# Fitting a minibinder to an RNA polymerase sigma subunit

This site mixes two kinds of chemistry. Leucines, valines and aromatic rings on the target's helices sit beside arginines and aspartates, so a binder must cover greasy surface without stranding charges away from water. The target is an RNA polymerase sigma subunit from Actinomycetota, possibly just one domain, and the binder has 71 residues and three helices.

Target sequence: MREREERVTELFRRHADDIHAYATWRVGRQDAPDVVGEVFLVAWRSLDRIRAGEERGWLFGVARNVVLARHRQSAASTALEERMVTLSAGETGPDRLADDVALRDQVRRALDALGERDREVLVTATWFDLSPAEAARVLGVSRPTFAVRLHRARSRFRAAYQVVAHADDEATSPIRGPLAV

Starting binder: MDLFDKFFIILMLAEFGDEEGQEKAARMLRSLSREERRIILRALRRFMDNHGIYPEAFRKFLEEEEEELEE

Structure prediction before any mutation:
Amino acid sequence: MREREERVTELFRRHADDIHAYATWRVGRQDAPDVVGEVFLVAWRSLDRIRAGEERGWLFGVARNVVLARHRQSAASTALEERMVTLSAGETGPDRLADDVALRDQVRRALDALGERDREVLVTATWFDLSPAEAARVLGVSRPTFAVRLHRARSRFRAAYQVVAHADDEATSPIRGPLAV
Amino acid sequence: MDLFDKFFIILMLAEFGDEEGQEKAARMLRSLSREERRIILRALRRFMDNHGIYPEAFRKFLEEEEEELEE
Repeated sequence: MREREERVTELFRRHADDIHAYATWRVGRQDAPDVVGEVFLVAWRSLDRIRAGEERGWLFGVARNVVLARHRQSAASTALEERMVTLSAGETGPDRLADDVALRDQVRRALDALGERDREVLVTATWFDLSPAEAARVLGVSRPTFAVRLHRARSRFRAAYQVVAHADDEATSPIRGPLAV
Repeated sequence: MDLFDKFFIILMLAEFGDEEGQEKAARMLRSLSREERRIILRALRRFMDNHGIYPEAFRKFLEEEEEELEE
């Protein structure tokens, strides 16, 4: 009893920041604390169902379900705008900040060009400390299906990124007036 | 921009980058605090090991960063 209660407290301390980071990416900074709260409320109710060694995958699985429910309810782009606005917090010098804004915008636009399944596979694959087995479990698919979907999502992202990067290069090129035929 | 956003951007550029994209990812990584950089490098190495993806130029960068942190 006491050891299990101590384990839940340790799981919260160990994983709450990671869940918050994931939630911030998916629903924005304003809604992320609510997602974290819901995830750990579920963990509290289901304490006996969290097997030792599987806590991280289980918590991210719950987080995904909470995020999907909120994402459908909050389809507005407010959460995405807030993630982009925090760029001005300034961890880098002016030149690097400008480059970071451009890169972040290109990656965002490439992701927006993908279907929702492809975006979810890429985001799931990049979560901290998730193994392929954990990522597949979060998505509710087999490990071979996950590998195929990851490969396809990466290929589609590469194509979308190249289109976005090329378009930005064309936009910065000098444009001669109407006589430039 | 939180640490997860930075990790995701760096990983995407490492996967899809030509030399210029990988150079930009390296610059972003170097702009991080030492503690943040250690966290991201560990996550990048784990991702590469888990998925069997090892961009050669990015691997050399990771080895250089690990040596600097150990010193």

All structures and outcomes here come from computer prediction, not measurement. Each mutant is built on, and compared with, the working design, the best so far. Changes are always in the binder, and the residues they contact are the target's.

## L13W + R27W

L13, on the binder's first helix, rests against target L103 and Y161, while R27, on the second, only grazes D99. Is L13W + R27W a gain-of-affinity pair?

Prediction: No, computed affinity falls. The mutant has no reliable placement on the target. Tryptophan may be too bulky for leucine's space, though R27W could also contribute.

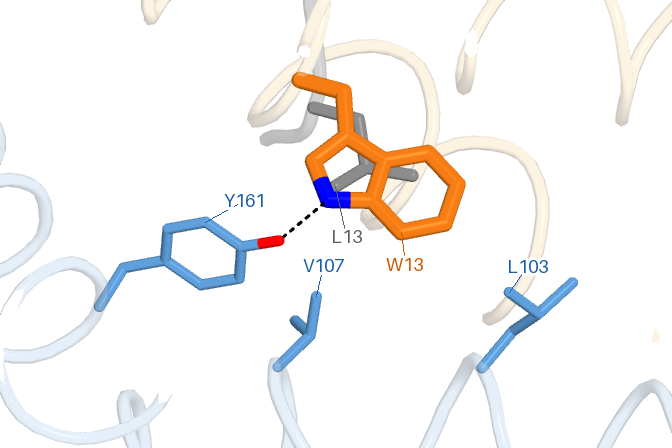
L13W near target L103, V107 and Y161, with the old side chain gray, the new one orange and target residues blue. These views use one predicted model apiece and draw its polar contacts as dashes; some don't hold up in repeat predictions, and the text doesn't count them.

## I9E + R46N

I9, on the first helix, lies against target R104 and V107. R46, on the third, forms a salt bridge with D129. Would I9E + R46N make the binder better?

Prediction: Probably not; it looks worse. No dependable pose emerges. Glutamate could pair with R104, but placing its charge beside greasy V107 may cost more. The effect of removing R46's charge cannot be separated out.

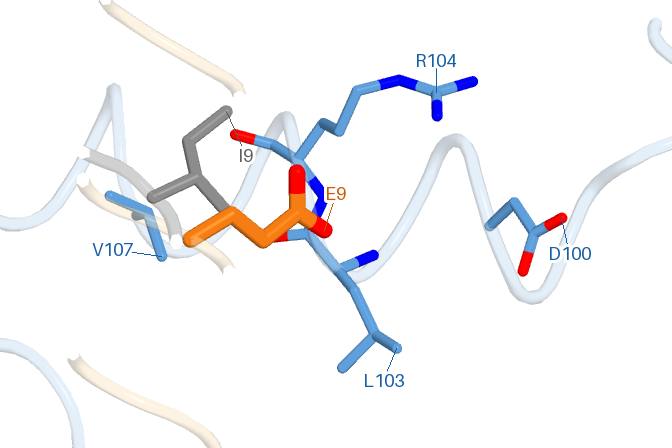
I9E near target D100, L103, R104 and V107.

## M1W + L13F

M1, at the binder's tip, leans on target R104, and L13 meets L103 and Y161. What is the expected effect of M1W + L13F on binding?

Prediction: It is expected to diminish binding. The model cannot dock it with confidence. This is another setback involving a ring at position 13, suggesting a shape mismatch, although W1 may share the blame.

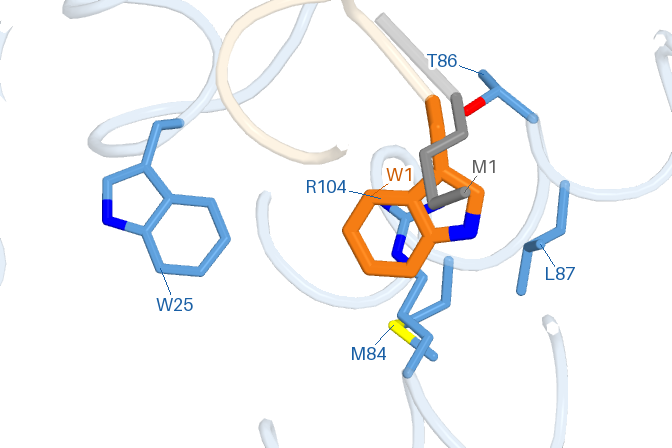
M1W near target W25, L87 and R104, with the mutant laid onto the earlier design's pose.

## F16S + L32W

F16, on the first helix, covers target R154 and F157. L32 sits in a loop without a lasting target contact. Does F16S + L32W strengthen, weaken or preserve binding?

Prediction: It weakens binding, by this estimate, and leaves the pose uncertain. Small, polar serine may cover F157 poorly, or tryptophan may disturb the binder's loop.

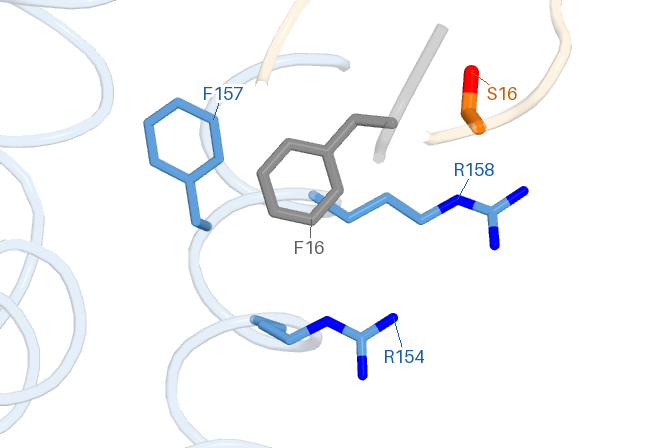
F16S near target R154, F157 and R158, with the mutant laid onto the earlier design's pose.

## F7Y + A43K

F7, on the first helix, presses on target T126, while A43, on the third, has no regular partner. True or false: F7Y + A43K would outperform the working design.

Prediction: True, it is expected to outperform it. Y7 only brushes T126, but K43 forms a salt bridge with the target's D18. That charge pair plausibly helps, though neither change is tested alone. Both enter the working design.

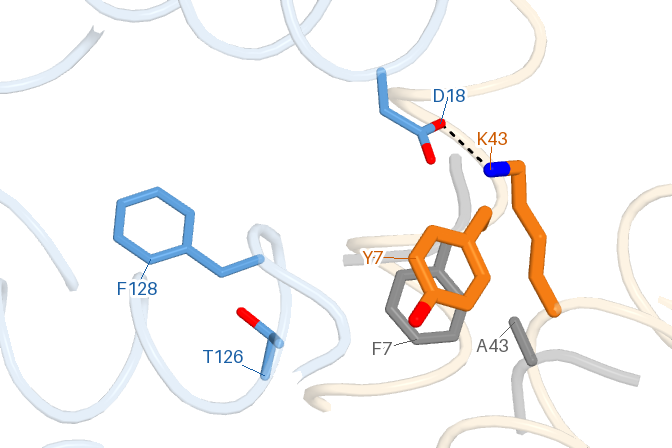
F7Y + A43K near target D18, T126 and F128.

## D2S + F47H

D2, near the binder's tip, pairs with target R29. F47, on the third helix, lies over A125 and T126. How would D2S + F47H change the interaction?

Prediction: It likely wouldn't change it. S2 gives up the salt bridge and H47 retains only T126, so neither lost contact seems essential. The working design stays.

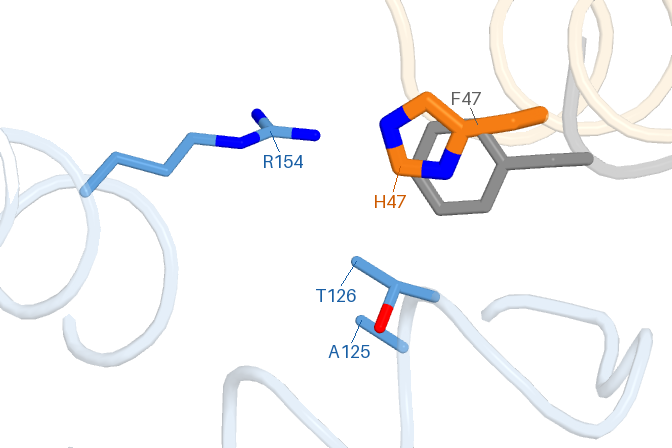
F47H near target A125, T126 and R154.

## D18E + I53H

Both positions are in binder loops. The binder's D18 skims target R158, and I53 skims H151 and R154. Is D18E + I53H a gain-of-affinity pair?

Prediction: No, computed affinity is about unchanged. E18 lightly touches R158 and Q162, H53 holds no contact, and binder M12 picks up T126. These edge contacts are probably too light to matter, and neither change is kept.

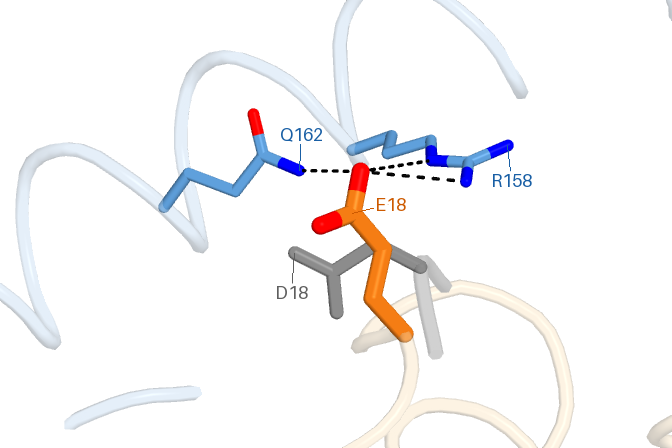
D18E near target R158 and Q162.

## I9T + H51F

I9 meets target L103, R104 and V107. H51, on the third helix, nestles against A125, P132 and F146 and hydrogen-bonds to the backbone of A125 and L130. Would I9T + H51F make the binder better?

Prediction: Probably not; it looks unchanged. T9 loses V107. F51 adds L150 but cannot make histidine's hydrogen bonds, and the binder's K43 bridge and N50 contact with S131 disappear. Extra packing may offset those losses. The pair is set aside.

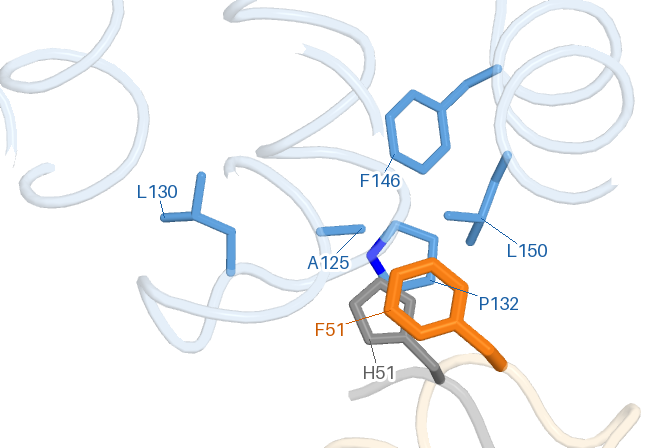
H51F near target A125, L130, P132, F146 and L150.

## M1F + D18E

M1 now lies against target D100 and R104, while the binder's D18 just reaches R158. What is the expected effect of M1F + D18E?

Prediction: Essentially no effect is expected. F1 keeps R104 alone, and E18 again grazes R158 and Q162. The chain's tip may be flexible enough to accommodate a ring without benefiting. The working design stands.

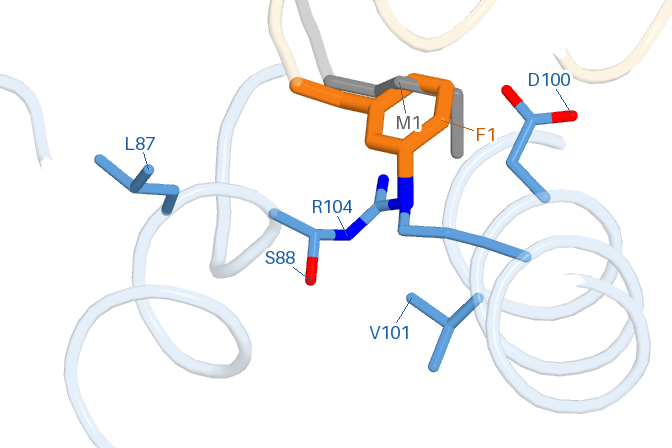
M1F near target L87, D100, V101 and R104.

## L13D + E15K

L13 sits against target L103 and Y161, and E15, on the same helix, forms a salt bridge with R154. Does L13D + E15K strengthen, weaken or preserve binding?

Prediction: It weakens binding greatly, by this estimate. No trustworthy pose remains. Aspartate would bring charge into a hydrophobic contact, and lysine would face the like charge of R154. Either or both could explain the drop.

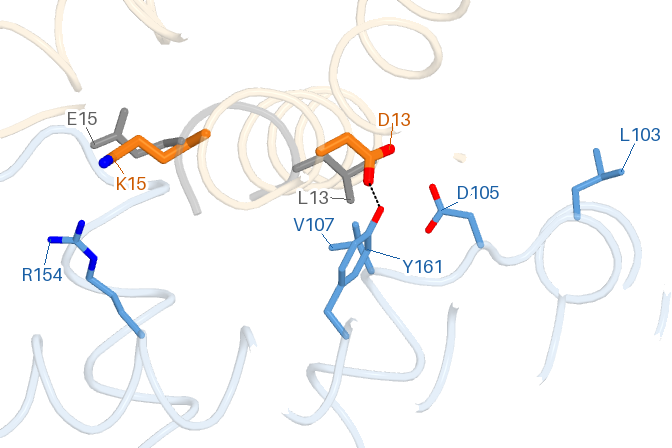
L13D + E15K near target L103, V107, R154 and Y161.

## R46L + F47W

R46 pairs with target D129, and its neighbor F47 covers A125 and T126. True or false: R46L + F47W would outperform the working design.

Prediction: False, the two are expected roughly to tie. L46 touches D129 without a salt bridge, and W47 meets T126 and R154. Binder F16 gains a backbone hydrogen bond to R158, while K43's bridge and H51's bond to L130 vanish. Neither change is kept, but R46's charge looks dispensable, which points toward I9E in the earlier I9E + R46N setback.

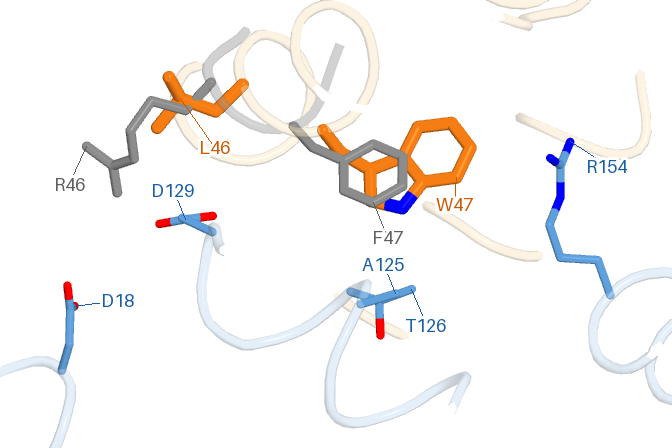
R46L + F47W near target D18, T126, D129 and R154.

## F47R + I53S

F47 rests on target A125 and T126, while I53 makes glancing contact with H151 and R154. How would F47R + I53S change the interaction?

Prediction: It likely wouldn't change it. R47 keeps T126 but approaches the positive R154, and S53 has no steady partner. Binder K24 gains a hydrogen bond to Q106, while F8 and N50 lose packing. The contacts do not explain the tie, and the pair is dropped.

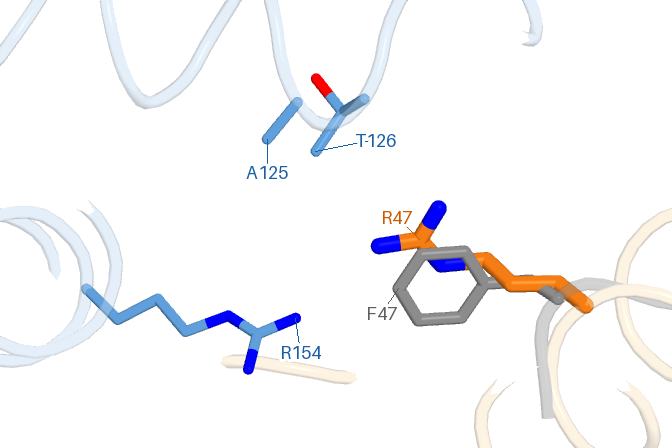
F47R near target A125, T126 and R154, with the old binder laid onto the new pose.

## M1I + M28Y

M1 contacts target D100 and R104. M28, on the second helix, contacts D100 and L103. Is M1I + M28Y a gain-of-affinity pair?

Prediction: No, modelled affinity stays about level. I1 loses hold of the target, while Y28 takes over both of methionine's partners. The tip apparently contributes little. Neither change carries forward.

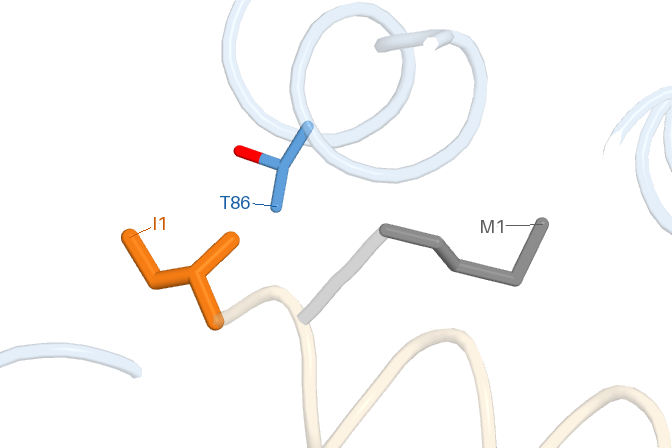
M1I near target T86, with the old binder laid onto the new pose.

## D18F + I53K

The binder's D18 sits at the fringe of target R158, and I53 at the fringe of H151 and R154. Would D18F + I53K make the binder better?

Prediction: Probably not; it looks unchanged. F18 settles against Q162, and K53 finds no lasting contact. Both loop positions accept very different chemistries, probably because they are exposed to water. The working design stays.

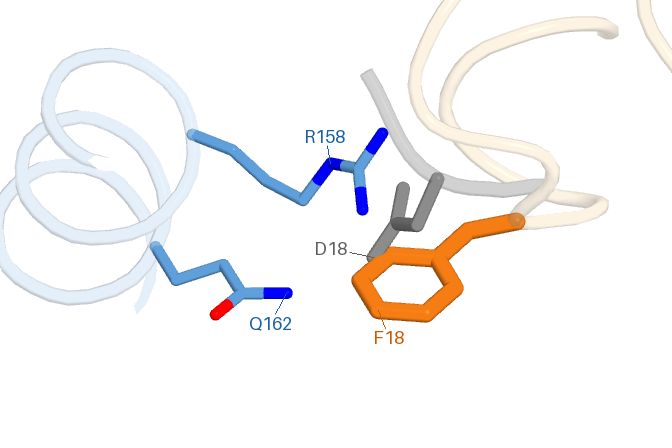
D18F near target R158 and Q162.

## M1Y + M28Y

M1 and M28 both touch target D100, with M1 also reaching R104 and M28 reaching L103. What is the expected effect of M1Y + M28Y?

Prediction: No real effect is expected. Y1 holds no contact, while Y28 keeps its packing and hydrogen-bonds to D100. That bond may merely replace one with water. The pair is not kept.

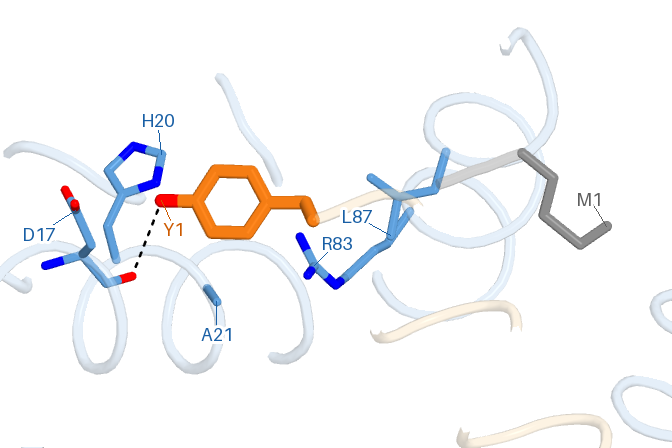
M1Y near target H20, A21, R83 and L87, with the old binder laid onto the new pose.

## E15S + F16V

E15 pairs with target R154, and F16 lies against L122, R154 and F157. Does E15S + F16V strengthen, weaken or preserve binding?

Prediction: It strengthens binding, by this estimate. S15 trades the salt bridge for a backbone hydrogen bond to R154, and V16 keeps R154 and F157. Binder K24 gains a hydrogen bond to Y161, while F8 loses V107. Smaller side chains may seat the helix better, with valine preserving hydrophobic cover that serine at 16 lacks. Both changes join the working design.

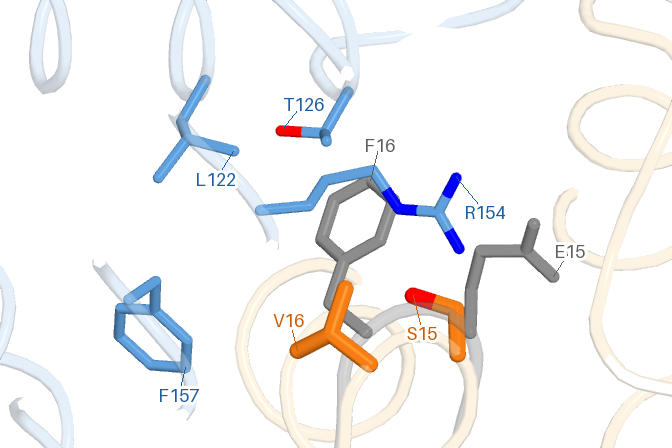
E15S + F16V near target L122, T126, R154 and F157.

## F4Q + I9T

F4, on the first helix, contacts target A21, W127 and F128, while I9 now touches only R104. True or false: F4Q + I9T would outperform the working design.

Prediction: True, it is expected to do better. Q4 packs against W127 and hydrogen-bonds to its backbone, and T9 meets L103. Binder D5 gains W127 and salt bridges to R104 and R108, although Y7 and H51 each lose a hydrogen bond to the target's backbone. Since I9T earlier tied alongside H51F, Q4 and the new polar network may matter more, but this is not isolated. Both changes are kept.

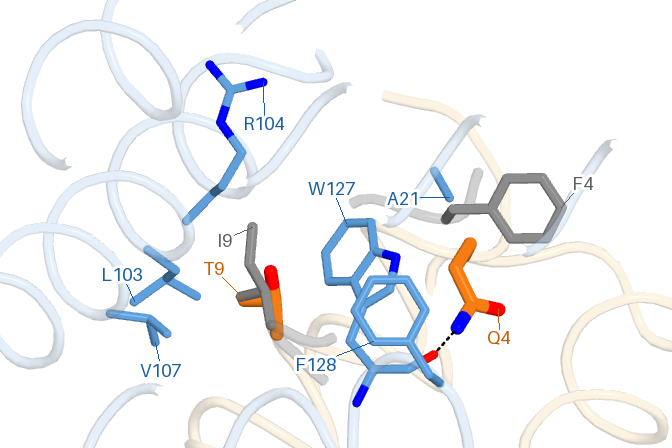
F4Q + I9T near target L103, R104, W127 and F128.

## S15Q + H51F

S15 now has no steady target contact. H51 packs against target A125, P132, F146 and L150 and hydrogen-bonds to the backbone of L130. How would S15Q + H51F change the interaction?

Prediction: It is expected to weaken it. Q15 hydrogen-bonds to R154 and makes a backbone bond to R158, but binder I53 loses its backbone bond to R154. F51 forfeits the L130 bond and, unlike before, adds no packing partner. The losses may outweigh the gains, and the pair is discarded.

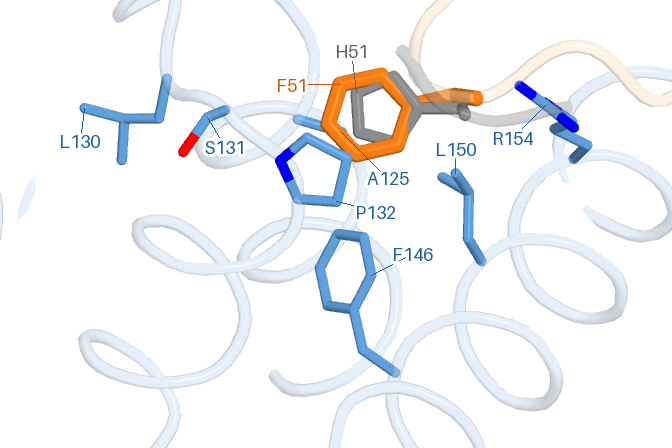
H51F near target A125, L130, P132, F146 and L150.

## What this target wants

The best design carries F4Q + F7Y + I9T + E15S + F16V + A43K. It has a confidently modelled interface and is predicted to bind far better than the start.

Final binder: MDLQDKYFTILMLASVGDEEGQEKAARMLRSLSREERRIILRKLRRFMDNHGIYPEAFRKFLEEEEEELEE

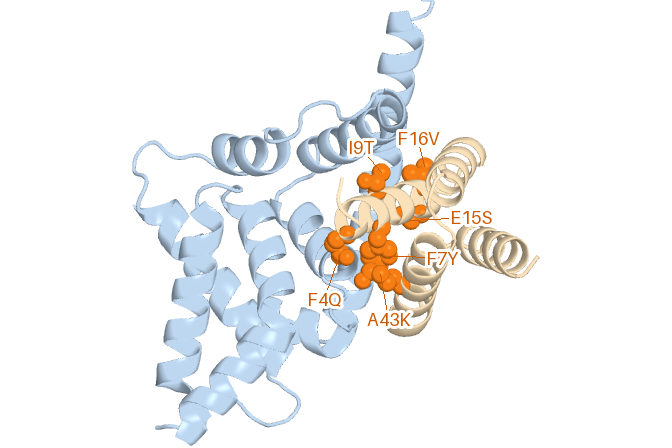
The final complex, with the target pale blue, the binder pale orange and side chains that differ from the start as orange spheres.

The predictions favor a hydrophobic stripe along the binder's first helix: F8 against target L111, T126 and W127, M12 against V107, L122 and F157, and L13 against L103, V107 and Y161. Every mutant replacing L13 fares worse, though always with a second change. Position 16 appears to suit a compact hydrophobic residue beside F157, and position 15 a small neutral one.

Around that stripe, they favor well-placed polar groups: binder Q4 at the backbone of W127, D5 between R104 and R108, and H51, which both packs and bonds to the backbone of L130. Y7 and K43 arrive with a predicted gain, but neither holds a steady contact in the final model. Binder positions 1, 18, 28, 47 and 53 tolerate several alternatives without benefit.

With the caution that every change comes paired, the predictions argue against rings or acid at binder position 13, acid at 9, positive charge at 15 and serine at 16.